The target was a bacterial rhodanese-related sulfurtransferase.

Target sequence: MPNGTMSNLERLQAWYQAQCNEDWEHQFGVKISTLDNPGWKLEIDLEGTELEKAQFDELKVNYDSESDWIICQVKDRKFVGASGPLLLDKMVAAFLEWSDSIQKIQARDAVNCASAKSVKRQE

Starting minibinder sequence: MTNDEAYRILARRQGFRFTLAEVIYNAETRGQAGLAQLRRVVGLLQREAIMESNPEIAAGFRAAYRDLKALLRRVARRLAAQ

Predicted starting complex, target first:
């Protein structure tokens, strides 16, 4: 199975499934829609997820162009992206790369906290 | 918020020197070049509205977007008929 070559859609589906816990998915989720700009809008609820309080550096590229523009921000506990018609995958990629980076940081912090706690007990 | 007020916020953020009156005049009188300028402004108004955190400003951008999009469509149809 090409899990190391998963499409960004497959990765987004896996992220969504990981959030589902019999509660979150009844209030929150992922929305993808067209804009008559033209383009795409992507909204992902972050409330109750590991990303809720994480920082996202704004992605803003070619913002005033006709078609190859993209902007992604985190605001109001949502990842909000908008883009030209051919850049939906790029927005999904930006979200997933951010999610992966935060997971790596949180895993590192958990290990460091456990180590510091162990040293403190020896005192 | 009026369309002119909303446009002035956009123009300040983007560094535009042209006024909304000029955008409209050029759309009515400069053929494809005027249409292209209006299209740029219309696109940016929607993008700003989507990303705007202040609800009064977002509503102003949405209203201006709606009105100027109507102009954009009318001008585009007129030029296509020529």
């Amino acid at each position: 199975m090409p899990n190391g070559t998963m499409s960004n859609l497959e990765r987004l589906q896996a992220w969504y499934q990981a959030q589902c816990n019999e509660d979150w998915e009844h209030q929150f989720g992922v929305k993808i829609s067209t804009l008559d700009n033209p383009g795409w809008k992507l909204e992902i609820d972050l409330e109750g997820t590991e990303l809720e309080k994480a920082q996202f550096d704004e992605l803003k590229v070619n913002y005033d162009s006709e078609s190859d523009w993209i902007i992604c921000q985190v605001k109001d506990r949502k990842f909000v992206g908008a883009s030209g018609p051919l850049l939906l995958d790029k927005m999904v990629a930006a979200f997933l790369e951010w999610s992966d980076s935060i997971q790596k940081i949180q895993a590192r912090d958990a290990v460091n906290c456990a180590s510091a706690k162990s040293v403190k007990r020896q005192e | 918020m009026t369309n002119d007020e909303a446009y002035r916020i956009l123009a300040r953020r983007q560094g535009f020197r042209f006024t909304l009156a000029e955008v409209i005049y050029n759309a009515e009188t400069r053929g494809q070049a005027g249409l292209a300028q209006l299209r740029r402004v219309v696109g940016l108004l929607q993008r700003e509205a989507i990303m705007e955190s202040n609800p009064e400003i977002a509503a102003g951008f949405r209203a201006a977007y709606r009105d100027l999009k109507a102009l954009l469509r009318r001008v585009a149809r007129r030029l296509a008929a020529q």

All structures and binding effects described here came from computational prediction, not from measurement.

The first mutant carried S53W, at a binder loop position where serine only grazed the target's K75. The edit was predicted to be tolerated, ranking about level with the starting design, which remained the template. The tryptophan lay against the target's K75 and hydrogen-bonded to its Q73, but the binder's M51 lost contact with target residues V80 and G81. The gains and losses may have cancelled out.

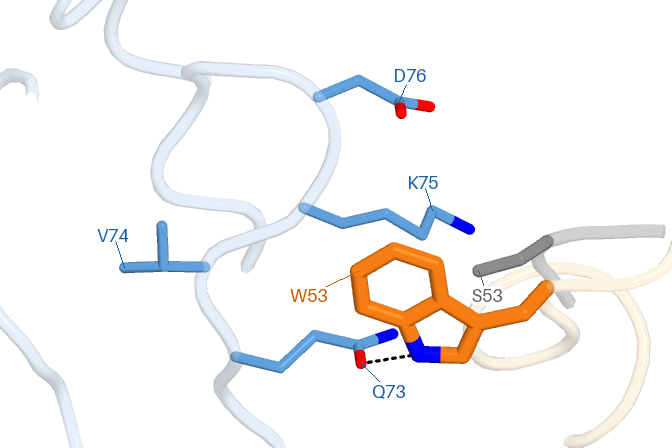
S53W beside target residues Q73, V74, K75 and D76, with the old side chain in gray, the new one in orange and the target in blue. Here and below, any dashes link polar atoms that lie close in one sampled model; the text follows the consensus of the predictions, so the two can differ.

G43V replaced a glycine in the binder's helix 3 whose backbone hydrogen-bonded to the target's N37. This mutant ranked lower than the template, and its position on the target could not be modelled reliably. Valine branches right beside the backbone and has no polar side-chain group, which may have made it an awkward neighbor for that asparagine.

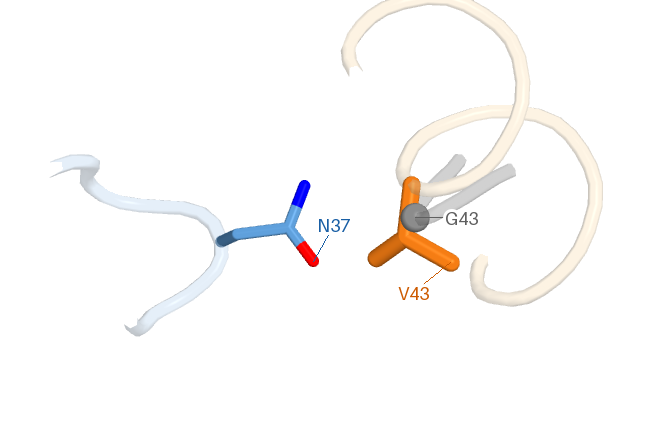
G43V with target residue N37.

R40A+L44I+R47G altered one face of helix 3. R40 had formed a salt bridge with the target's D64, and L44 had rested on its Y63 and D64. R47 had hydrogen-bonded to the target's N37 and the backbone of its Y63 and S65, while lying against its Y63 and W69. The combination was predicted to be severely damaging. No dependable complex emerged. Losing the extensive contacts of R47 to a helix-weakening glycine was a plausible cause, though the edits were not separated.

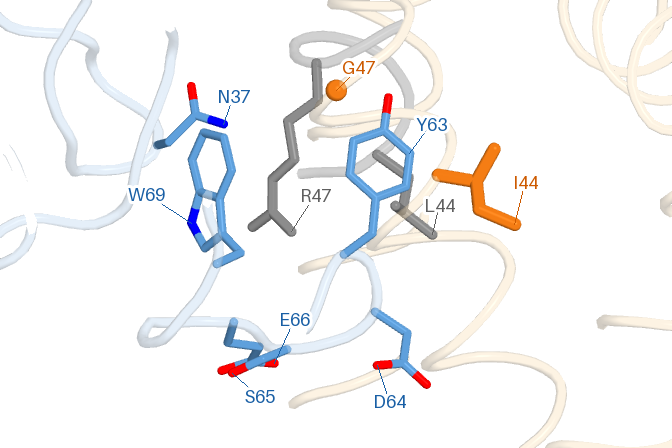
R47G and L44I among target residues N37, Y63, D64, S65, E66 and W69.

M51E changed a helix 3 methionine that nestled against target residues I71, Q73, V80 and G81 and made a backbone hydrogen bond to the target's K75. The mutant ranked far lower. Its binding geometry was uncertain, but a carboxylate is costly to take out of water and probably suited this largely nonpolar strand surface poorly.

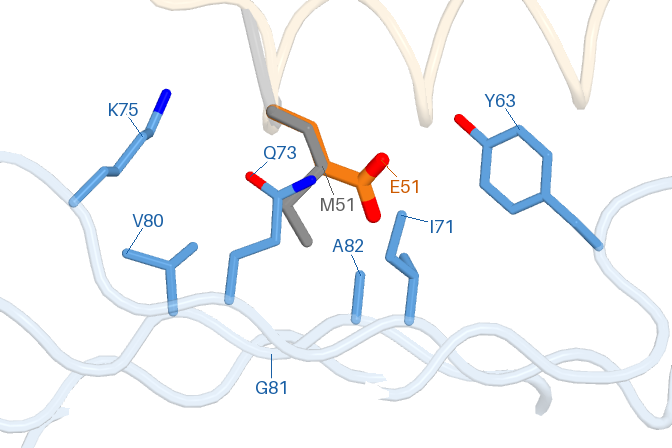
M51E overlaid on the template's pose, near target residues I71, Q73, K75, V80 and G81.

M51A put a methyl side chain at the same binder position, facing the target's I71 and V80. This edit was predicted to be strongly damaging, and it left no reliable placement for the binder. Because alanine is uncharged, the two results together suggested that avoiding charge was not enough: the site also needed a side chain long enough to cover it.

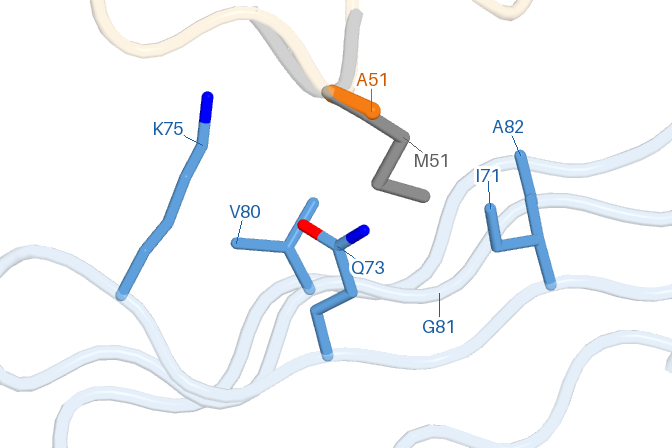
M51A overlaid on the template's pose, near target residues I71, Q73, K75, V80 and G81.

In E48I, the edited helix 3 glutamate had both leaned on the target's Y63 and hydrogen-bonded to it. The mutant ranked below the template, with no trustworthy model of the complex. Isoleucine could in principle touch an aromatic ring, but its side chain cannot accept a hydrogen bond, so the loss of a polar partner for the tyrosine may have mattered.

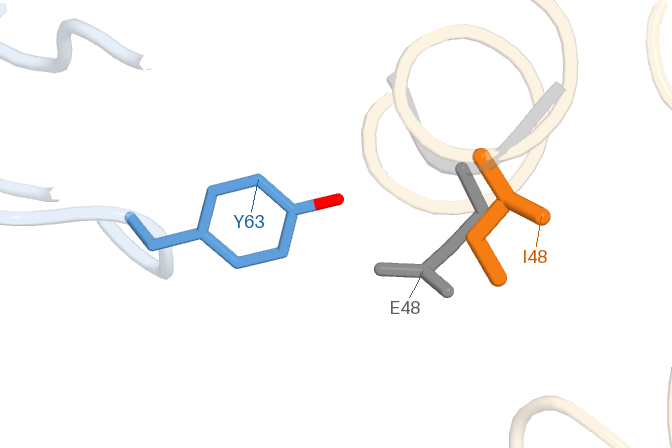
E48I with target residue Y63.

Next came G43N+M51W+R74E. The binder's G43 had offered only a backbone hydrogen bond to the target's N37, M51 had covered the patch around the target's I71, and R74 in helix 4 had no lasting target contact. The set was predicted to be advantageous and became the template. N43 kept the glycine's bond while adding packing against the target's N37 and a hydrogen bond to its backbone. W51 spread over target residues E58, K60, I71 and Q73, and the binder's R39 lost a salt bridge to the target's E66. Both the small amide and the broad indole ring plausibly helped, but neither was tested alone.

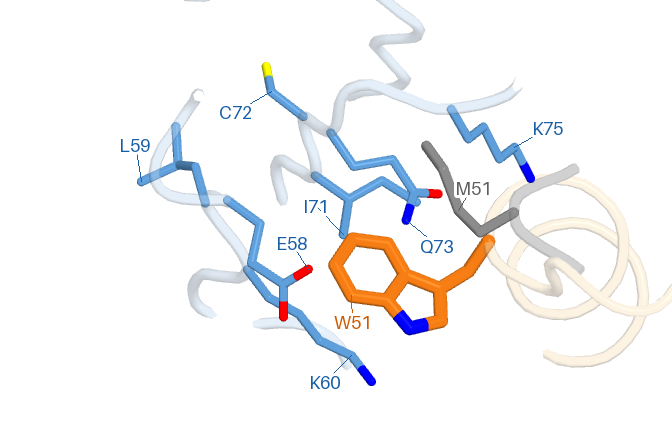
M51W with target residues E58, K60, I71, Q73 and K75.

R40I exchanged the binder arginine that paired with the target's D64. It ranked far below the new template. Isoleucine made no persistent contact with the target, and since this was a single edit, the result suggested that a long, positive side chain reaching the acidic loop was an important anchor.

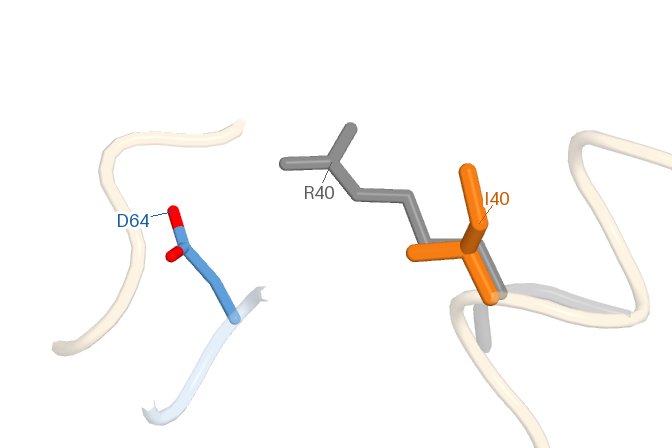
R40I with target residue D64.

N43L+R47K+E48D edited the binder residues that held the target's N37, its W69 and the loop around its Y63. The prediction was that this set was damaging. L43 touched the target's N37 and E66 but made no hydrogen bonds to them. K47 retained much of the arginine's network yet lost the target's N37, and D48 still hydrogen-bonded to the target's Y63 without packing against it. Preserving charge was apparently insufficient when reach and hydrogen-bonding groups changed.

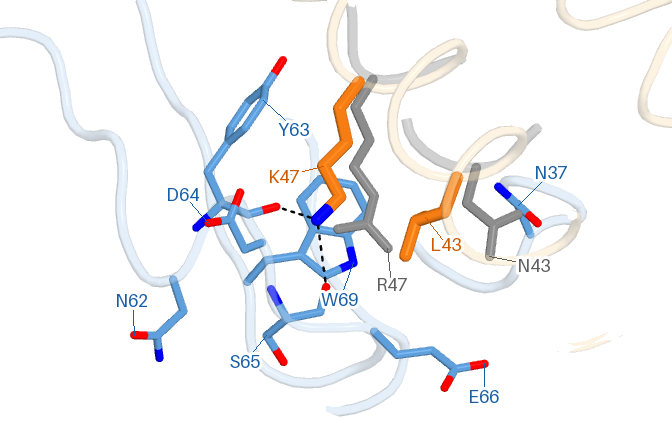
R47K and N43L among target residues N37, Y63, S65, E66 and W69.

L72Y changed a leucine in the binder's helix 4 that had no stable contact with the target. The mutant ranked far higher and was carried forward as the template. The tyrosine did not engage the target either, although the salt bridge between the binder's R39 and the target's E66 returned. The contacts did not explain so large a gain; an effect on how the binder's helices sat together was one possibility.

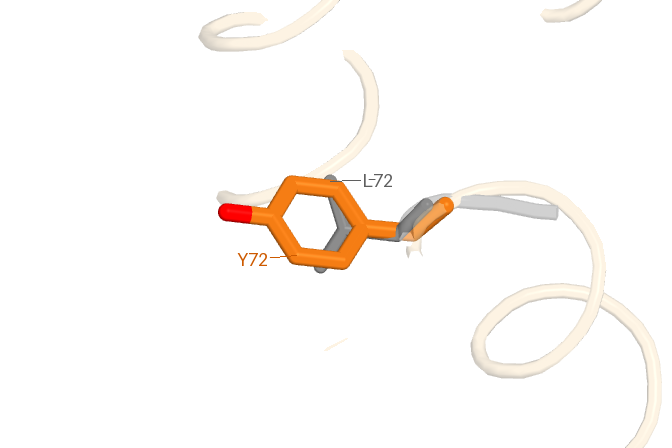
L72Y, with no target residue close enough to be drawn.

In R39A+L44F+K69P, the original binder residues had respectively paired with the target's E66, rested on its D64 and paired with its D36. The outcome was predicted to be heavily damaging, and no convincing bound arrangement was found. Neither alanine nor proline could keep a salt bridge, proline probably disrupted helix 4, and phenylalanine may have crowded the target's loop. Their shares of the loss were unknown.

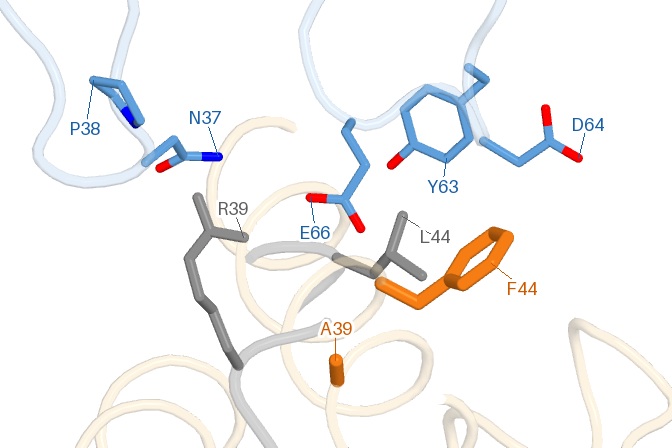
L44F and R39A with target residues N37, P38, Y63, D64 and E66.

Q46E+I50E+Y65K involved another part of the interface. The binder's Q46 had hydrogen-bonded to the target's D36 and N37, I50 had lain against the target's L35 and A82, and Y65 had hydrogen-bonded to the target's D36. This mutant ranked lower. It nevertheless gained salt bridges, from E50 to the target's K41 and from K65 to the target's D36. Those may have been outweighed because E50 gave up the nonpolar contact with the target's L35, E46 sat beside its acidic D36, and the binder's R62 approached the like charge of its K41.

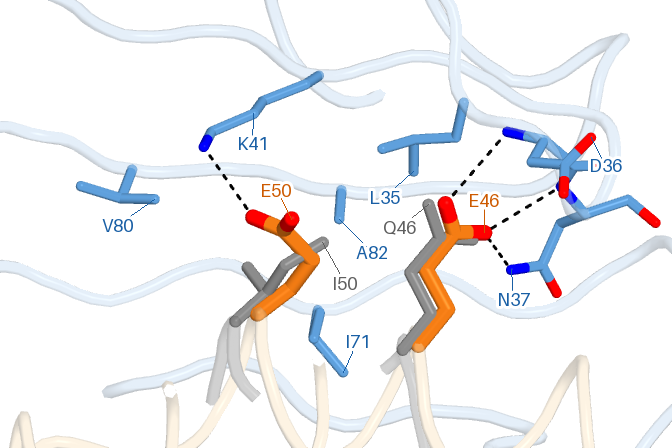
I50E and Q46E with target residues L35, D36, N37, K41 and A82.

R47I+E48S+K69V replaced the binder arginine spanning the target's N37, Y63 and W69, the glutamate on its Y63, and the lysine paired with its D36. The mutant ranked much lower than the template and could not be placed with any certainty. The shorter side chains presumably could not rebuild those polar links, in line with the earlier losses whenever the binder's R47 was among the edits.

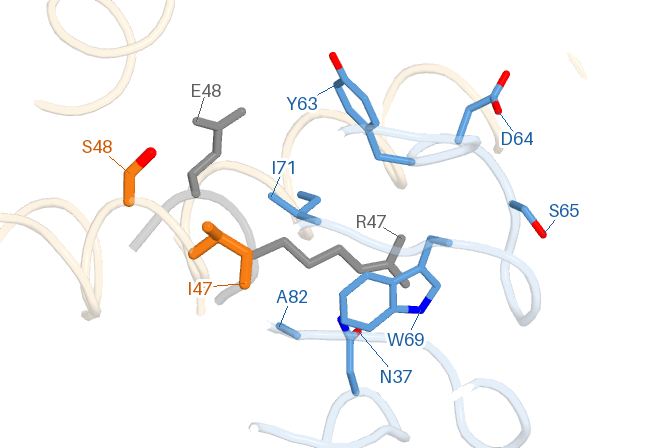
R47I and E48S among target residues N37, Y63, D64, S65 and W69.

Q14A+T29S+W51R spanned three binder helices. Q14 had only brushed the target's Y63 and D64, T29 had no regular contact, and W51 had covered the target's E58, K60, I71 and Q73. Together the edits were predicted to be very damaging. A14 and S29 made no steady contacts, while R51 formed a salt bridge with the target's E58 but lay near its positive K60. Exchanging a broad nonpolar surface for a charge was the likeliest problem, consistent with the earlier results at binder position 51.

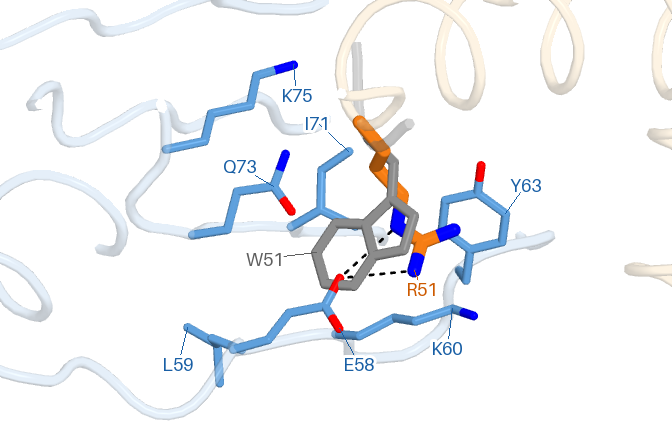
W51R with target residues E58, K60, Y63, I71 and Q73.

Q14L+S53W+Y65K changed the binder's Q14, loosely adjacent to the target's Y63 and D64, its S53, just reaching the target's Q73 and K75, and its Y65, hydrogen-bonded to the target's D36. This mutant ranked higher and took over as the template. L14 settled against the target's Y63, W53 lay along its K75, and K65 formed a salt bridge with its D36. S53W had been neutral alone and Y65K had appeared in a lower-ranked set, so the gain could have come from the leucine or from the combination.

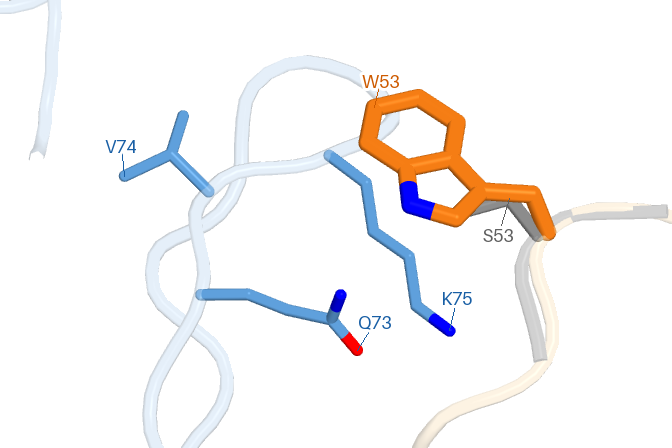
S53W with target residues Q73, V74 and K75.

N43E replaced the binder asparagine that touched and hydrogen-bonded to the target's N37. The edit was predicted to be severely damaging, and the complex was no longer well defined. Glutamate is longer and cannot donate a side-chain hydrogen bond to the target's backbone. Its charge may also have been repelled by the target's nearby D36 and E66.

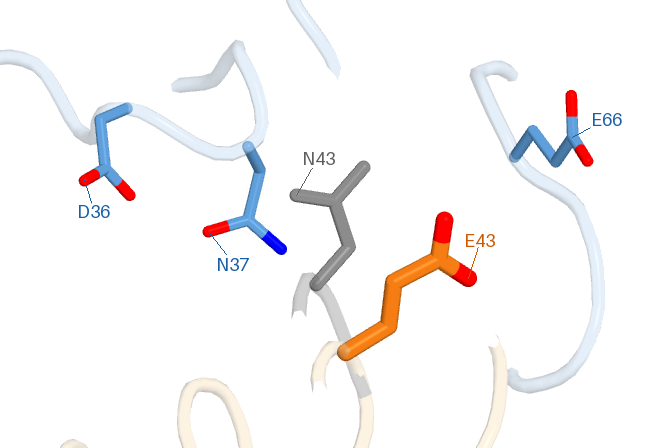
N43E with target residues D36, N37 and E66.

L44V+Q46V+E48I edited helix 3, where L44 had rested on the target's Y63 and D64, Q46 had engaged its L35, D36 and N37, and E48 had hydrogen-bonded to its Y63. The mutant ranked far lower, without a credible bound structure. All the replacements branch beside the backbone, which helices tend to disfavor, and none has a side chain that can hydrogen-bond. E48I had already been predicted to be damaging alone and probably contributed.

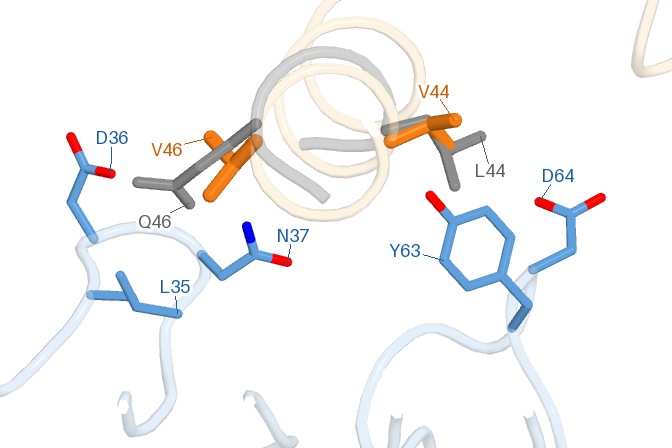
Q46V and L44V overlaid on the template's pose, near target residues L35, D36, N37, Y63 and D64.

The best design overall carried Q14L+G43N+M51W+S53W+Y65K+L72Y+R74E. It ranked far higher than the starting minibinder, and its interface was predicted with confidence.

Final sequence: MTNDEAYRILARRLGFRFTLAEVIYNAETRGQAGLAQLRRVVNLLQREAIWEWNPEIAAGFRAAKRDLKALYREVARRLAAQ

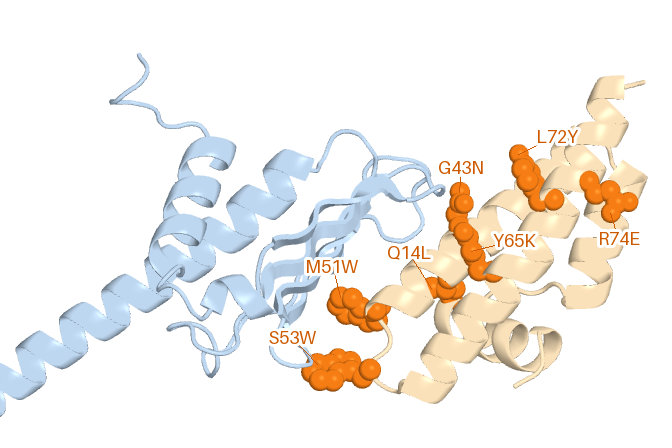
The whole final complex, with the target in pale blue, the binder in pale orange and the side chains that differ from the start as orange spheres.

The predictions favored a binder whose helix 3 carried most of the interface, meeting the target's loops with precise polar contacts. That meant arginine at binder position 40 for the target's D64, a small neutral amide at 43 for its N37, glutamine at 46 for its D36 and N37, arginine at 47 for its N37, Y63 and W69, and glutamate at 48 for its Y63. Nonpolar side chains were favored alongside these: leucine at 44 near the target's Y63, isoleucine at 50 on its L35 and A82, and a large uncharged residue such as tryptophan at 51 over its I71. Single edits supported the importance of binder positions 40, 43, 48 and 51, whereas the others in this helix were judged only in combinations.

Around that core, the best-ranked binder placed lysines at 65 and 69 against the target's D36, leucine at 14 against its Y63 and tryptophan at 53 against its K75. Tyrosine at binder position 72 was strongly favored despite making no steady contact. The predictions disfavored valine or glutamate at 43, a small or charged residue at 51, and combinations that put acids at 46 and 50, introduced proline into helix 4, or traded long polar side chains for short or branched ones.